# A minibinder for an ArsR-type helix-turn-helix domain

The surface considered here spanned part of the target's helices and an adjoining β-hairpin, mixing charged, polar and nonpolar side chains. The target was an HTH arsR-type domain-containing protein from a marine sediment metagenome, possibly represented by just one domain. All structures and binding effects below were computed, not measured.

Target sequence: MVDAEKLAGAFKLLSVEARIRIVQVLKRRALCVTELTSQLGISQSATSQHLRVLKDARIVKFQKRGFHVYYHLDVQNIARIHKATSELFELDGD

Starting binder, 73 residues: PNAFEKIEEFMDLLDEGQAEAMEAFFSRNPELEPEFERALEEGEIPPEIFEAMKEFFPDNEDILDIVIDFITN

Predicted starting complex, target first:
Amino acid sequence: MVDAEKLAGAFKLLSVEARIRIVQVLKRRALCVTELTSQLGISQSATSQHLRVLKDARIVKFQKRGFHVYYHLDVQNIARIHKATSELFELDGD
Amino acid sequence: PNAFEKIEEFMDLLDEGQAEAMEAFFSRNPELEPEFERALEEGEIPPEIFEAMKEFFPDNEDILDIVIDFITN
């Protein structure tokens, strides 16, 4: 059975276009805040705010390398969300 | 400790927001990154780097205090 509260939380925070775009870009590779900002075309402070929300919700992970901060997808938790979403929309007779 | 260990040790003193602020600083000042790395190894900060950091990080930013403490101690 799908945990409706957890899934609703994930949908709510992903209902922001910029956050969807961050996930799409990070599907290709891990990126630092500067690179994400460049690709998104928004301010760095806005990028950082979106990343913080996504990190707190376990959609992305934070990793320091040298003087740089890299974000990548939380693959395990995204797989859980994907499975829950698929189960939610699974229709009998399809 | 070698340069890699000094960088890691310094960055471990920073929280997430401070670490992102450091990254932003070096993105605006890429030529200063290798010089700051050297400063961490040598225990002396070049005046031009410190002045650039003061301009980039507003007054009362804990990052400057952490840098000074790490470099001088």

On the target, V33, T34, Q44, S48, R52 and K55 lay in helices, with C32 in a nearby loop. F62, K64, H68, V69 and Y71 belonged to the hairpin's strands, and G66 and F67 to its turn. All mutations were made in the binder, and each variant was built from and compared with the best design so far. The starting binder had no reliably predicted position on the target.

## The binder's loop and neighbouring helices

The first variant combined L14→D, in the loop after helix 1, with E33→Y in helix 3, and was predicted to weaken binding. It traded a nonpolar side chain for an acid and an acid for an aromatic ring. Neither design docked reliably, so contacts could not explain the result.

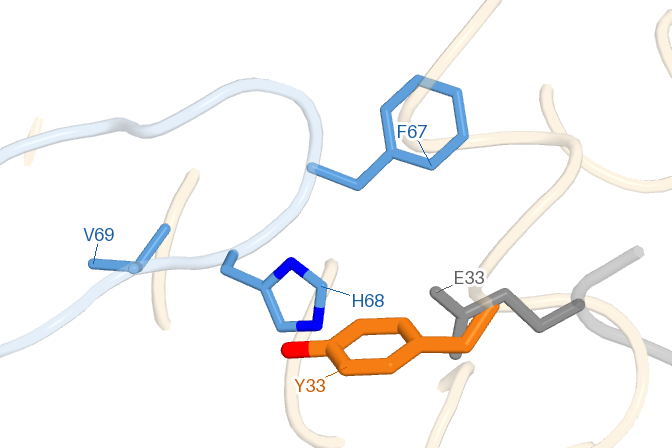
Binder mutation E33→Y with target F67, H68 and V69; close-ups show old side chains in gray, new ones in orange and target residues in blue. Here and below, any dashes link polar atoms that lie close in one sampled model; the text follows the consensus of the predictions, so the two can differ.

With L14→W and E33→Q at the same positions, the binder was less likely to bind, by the model. The loop gained a bulky ring and helix 3 lost a charge, but the placement stayed uncertain.

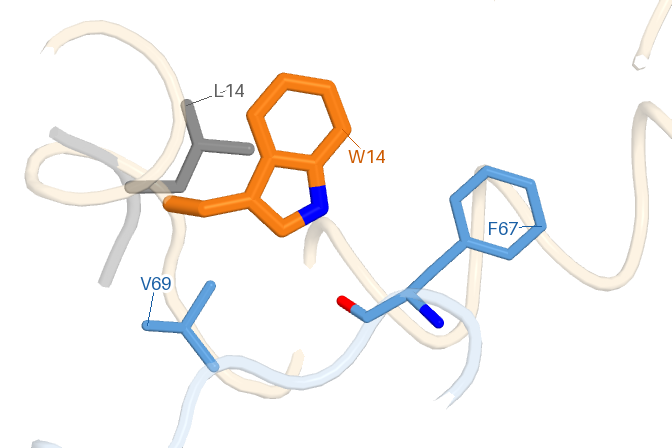
L14→W with target F67 and V69, the old binder laid onto the new pose.

D12→W in helix 1, together with E23→Q in helix 2, was predicted to weaken binding. Both removed negative charges, though no dependable interface emerged to show whether that mattered.

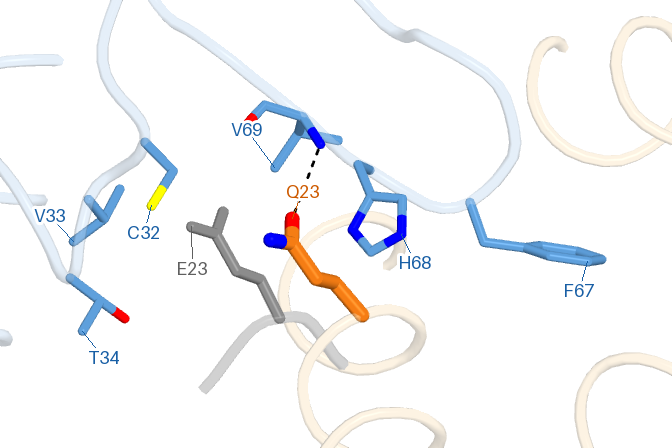
E23→Q with target C32, V33, T34, F67, H68 and V69.

Two helix 2 mutations, E23→L and S27→H, also lowered the predicted likelihood of binding. Leucine gave up glutamate's capacity for hydrogen bonding, and histidine added a ring. Their separate effects could not be resolved.

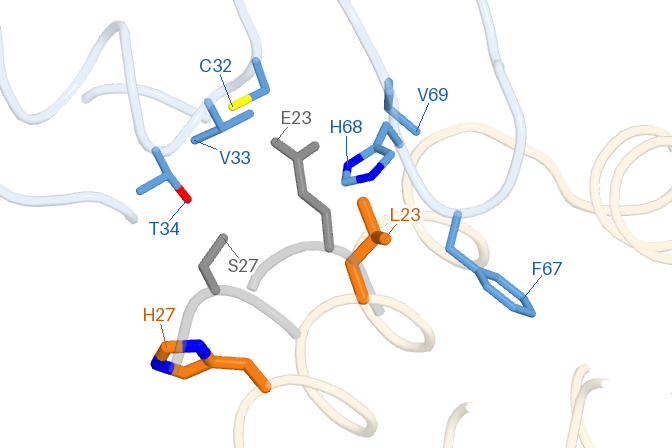
E23→L and S27→H with target C32, V33, T34, F67, H68 and V69.

Pairing D12→Y with L14→R was expected to weaken binding. The end of helix 1 and the loop became more positive, which might suit a target surface bearing lysine and arginine poorly, but no trustworthy pose supported that inference.

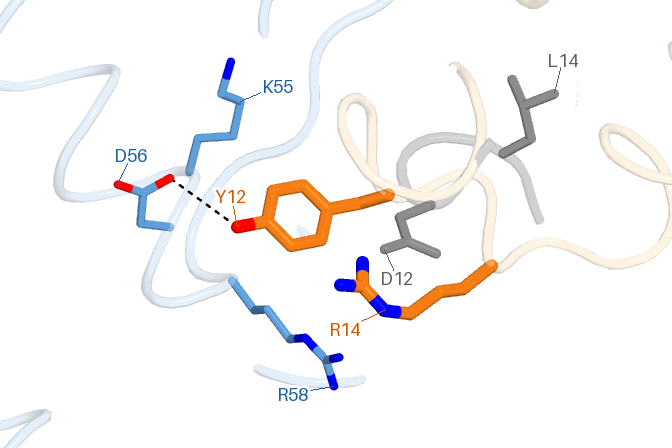
D12→Y and L14→R with target K55, D56 and R58, the old binder laid onto the new pose.

## Binder helices 2 and 3

E20→T in helix 2 and E33→V in helix 3 left predicted binding about the same. Two acids became small branched residues without settling the binder's position, and the starting design remained the best so far.

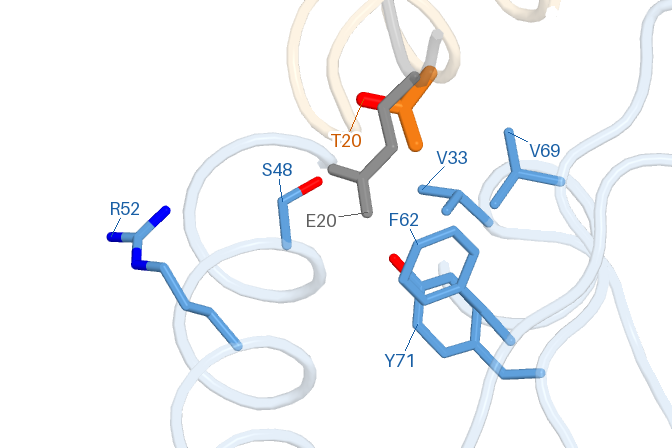
E20→T with target V33, S48, R52, F62, V69 and Y71.

The combination of E20→I and S27→H was predicted to strengthen binding. The binder now had a defined pose, with I20 resting against target V33 and V69, and H27 against target T34. Isoleucine plausibly suited the two valines better than charged glutamate had. S27→H had earlier fared worse alongside E23→L, so its own contribution was unclear. Both mutations were carried forward.

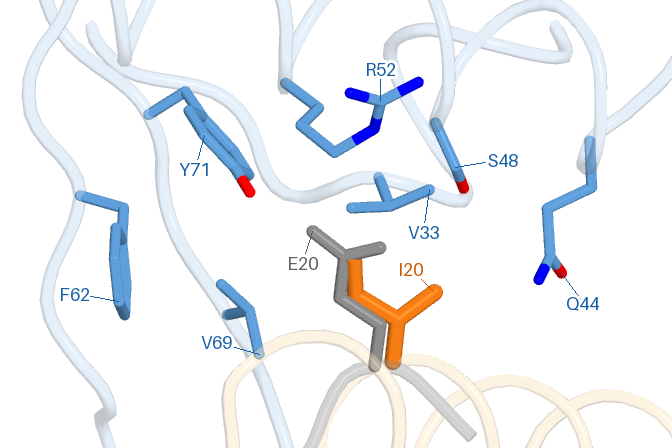
E20→I with target V33, Q44, S48, R52, F62, V69 and Y71.

A19→L with E33→K made the binder much less likely to bind, by the model, and the defined pose disappeared. Binder A19 had only grazed target K64, F67 and V69, while E33 had lain against target F67. Leucine may have crowded the hairpin, or the charge reversal may have been unfavourable near it.

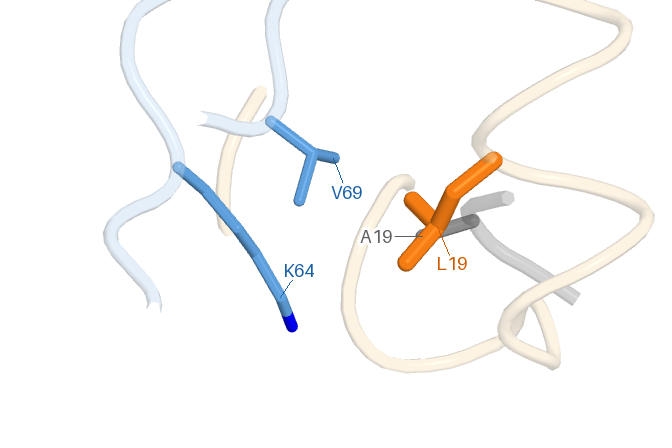
A19→L with target K64 and V69.

## Around the target's hairpin turn

Predicted binding weakened sharply with I7→Y in helix 1 and L14→P in the loop. Binder I7 had fitted against target G66 and F67, and the backbone of L14 had hydrogen-bonded to target K64. The variant no longer docked reliably. Tyrosine may have been too large for the turn, and proline may have distorted the loop.

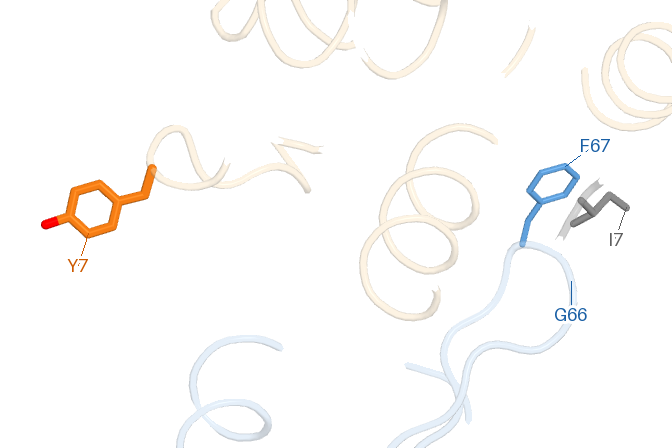
I7→Y with target G66 and F67, the variant laid onto the earlier design's pose.

F26→M in helix 2 and F36→S in helix 3 were together predicted to weaken binding. Both phenylalanines had pressed against target F67, and without them the pose became uncertain. A flexible methionine and a small polar serine probably enclosed that ring less well, and may also have loosened the binder's core.

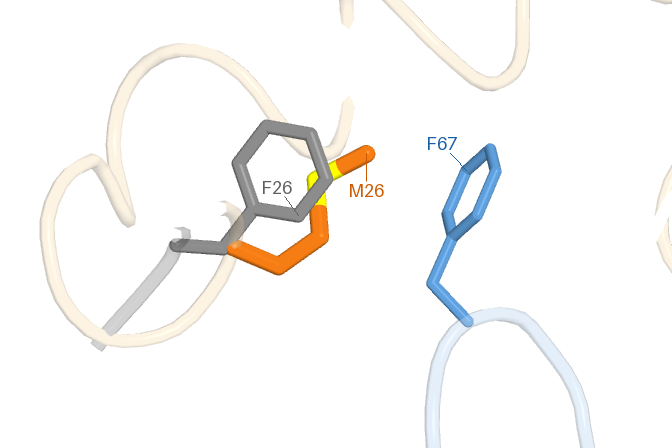
F26→M with target F67.

## Binder helix 2 across the target's helices and strands

A variant carrying E16→N and E23→L was far less likely to bind, by the model. Binder E16 had formed a salt bridge with target K55, hydrogen-bonded to Y71 and rested against K55 and F62. Binder E23 had hydrogen-bonded to the target backbone at V33, T34 and V69 and to the T34 side chain, while touching C32 and H68. Asparagine could not supply the charge, nor leucine the hydrogen bonds, which probably explained why no reliable pose remained.

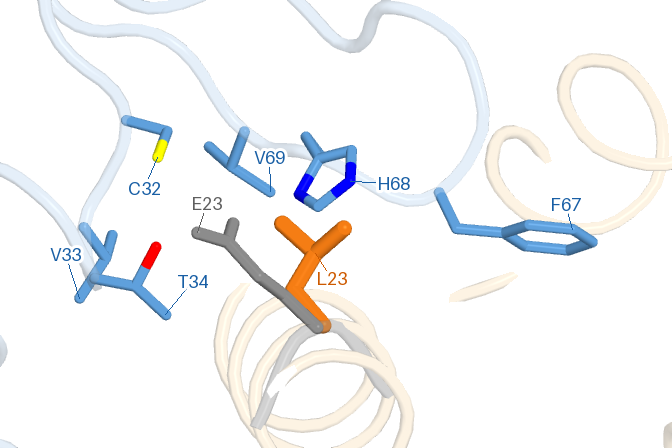
E23→L with target C32, V33, T34, F67, H68 and V69, the variant laid onto the earlier design's pose.

G17→D and A24→V, also in helix 2, were predicted to strengthen binding greatly. Binder G17 had made no lasting target contact, whereas D17 formed a salt bridge with target R52. Binder V24 settled against target Q44, which alanine had only brushed, and E23 gained packing against target V33. Charge pairing and a closer fit could both have helped, and the two mutations entered the best design so far.

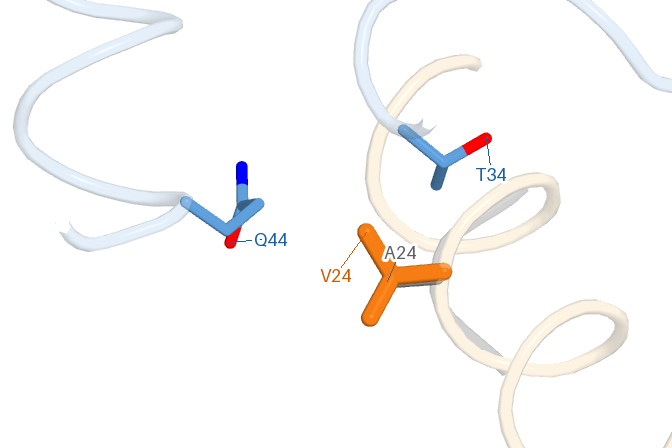
A24→V with target T34 and Q44.

## The hairpin and the surrounding binder helices

M11→E in helix 1, with L40→F in helix 3, was predicted to weaken binding greatly. Binder position 11 kept its backbone hydrogen bond to target K64 and its packing on F67, and now also lay against K64 and G66. Position 40 still touched target F67, and binder E33 gained packing and a hydrogen bond with target H68. However, binder I20 lost its packing against target V69, and E23 its packing against V33. Helix 2 may have shifted, or a charge beside target F67 may have been costly.

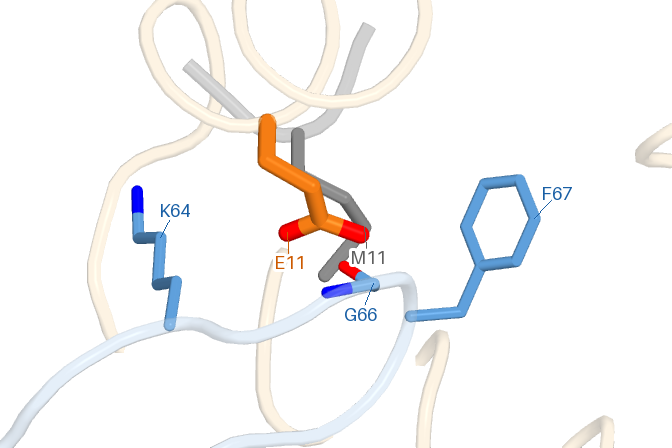
M11→E with target K64, G66 and F67.

The model judged a variant with A19→W and H27→T much less likely to bind. Tryptophan spread from alanine's contact with target K64 onto F62 and V69, while threonine kept the contact with target T34. Binder D12 gained a salt bridge to target K64, and E23 and E33 gained hydrogen bonds to target H68. Yet binder M11 and L14 lost their backbone hydrogen bonds to K64, and I20 lost contact with V69. As with leucine earlier, bulk at position 19 may have displaced better interactions.

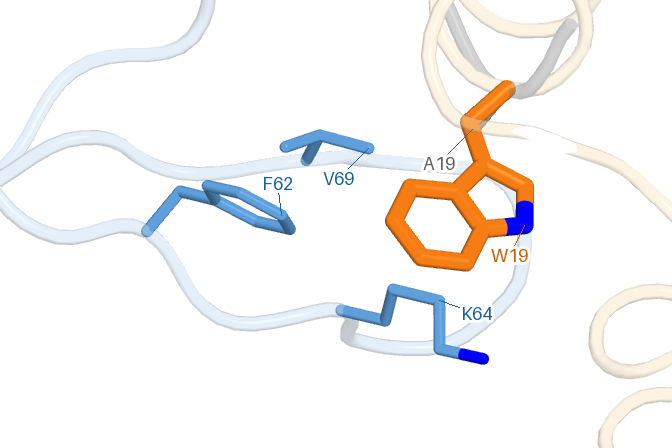
A19→W with target F62, K64 and V69.

A3→V in helix 1 and M22→I in helix 2 were predicted to strengthen binding. Binder position 3 had no consistent target contact before or after. Isoleucine packed against target F67, which methionine had scarcely reached, although binder L40 lost its contact with that ring. A snugger fit at position 22 was a plausible but untested explanation. Both mutations were retained.

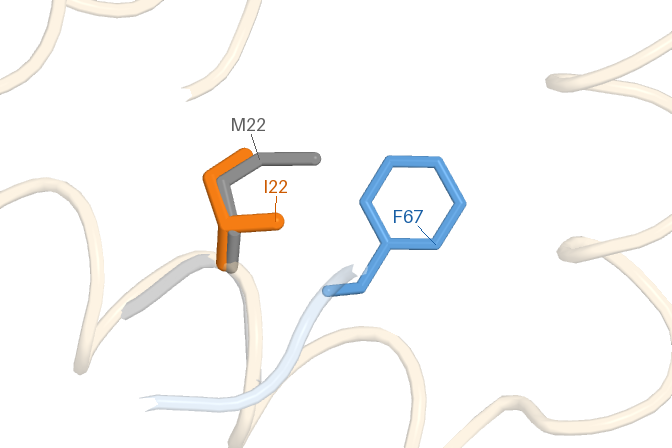
M22→I with target F67.

P47→E in helix 4 and I68→V in helix 5 made no appreciable difference to predicted binding. Neither binder position contacted the target steadily with either side chain, and the pair was not kept.

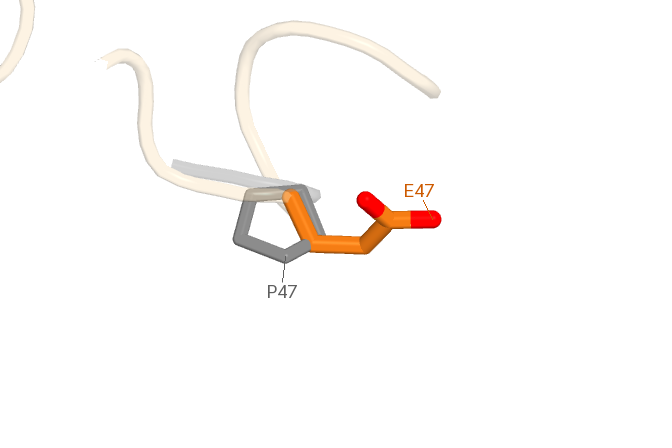
P47→E, with no target residue close enough to be drawn.

## The resulting interface

The best design overall carried A3→V, G17→D, E20→I, M22→I, A24→V and S27→H. Its interface was modelled with confidence, and it was predicted to be far more likely to bind than the starting design.

Final sequence: PNVFEKIEEFMDLLDEDQAIAIEVFFHRNPELEPEFERALEEGEIPPEIFEAMKEFFPDNEDILDIVIDFITN

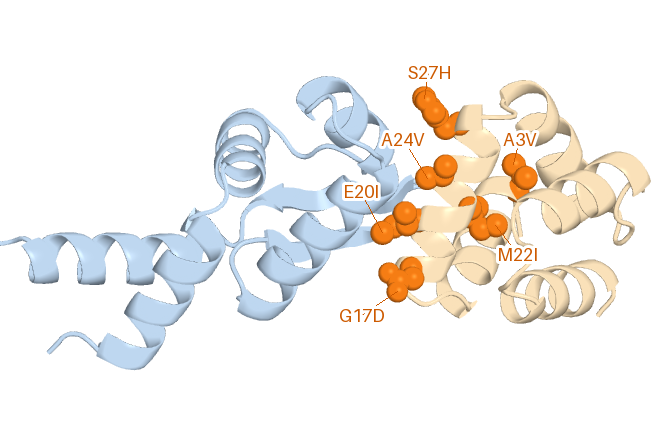
The final complex, with the target in pale blue, the binder in pale orange and side chains that differ from the start as orange spheres.

Because mutations came in pairs, individual preferences remained inferences. The predictions favoured a helix 2 with acidic residues at binder positions 16 and 17, facing target K55 and R52, and a glutamate at 23 to hydrogen-bond with the target backbone and T34. Branched nonpolar residues suited position 20, against target V33 and V69, and position 24, against Q44, while binder H27 covered T34.

Around target F67, the predictions favoured a largely hydrophobic pocket formed by binder I7, F10, M11, I22, F26 and F36, with E33 and E37 also against the ring. They favoured a small residue at binder position 19 and an undisturbed backbone at M11 and L14 for hydrogen bonding to target K64. The changes to avoid, by the model, were replacing E16, E23 or L14, enlarging positions 7 or 19, removing the pocket's aromatic rings, and putting a negative charge at 11 or a positive one at 33.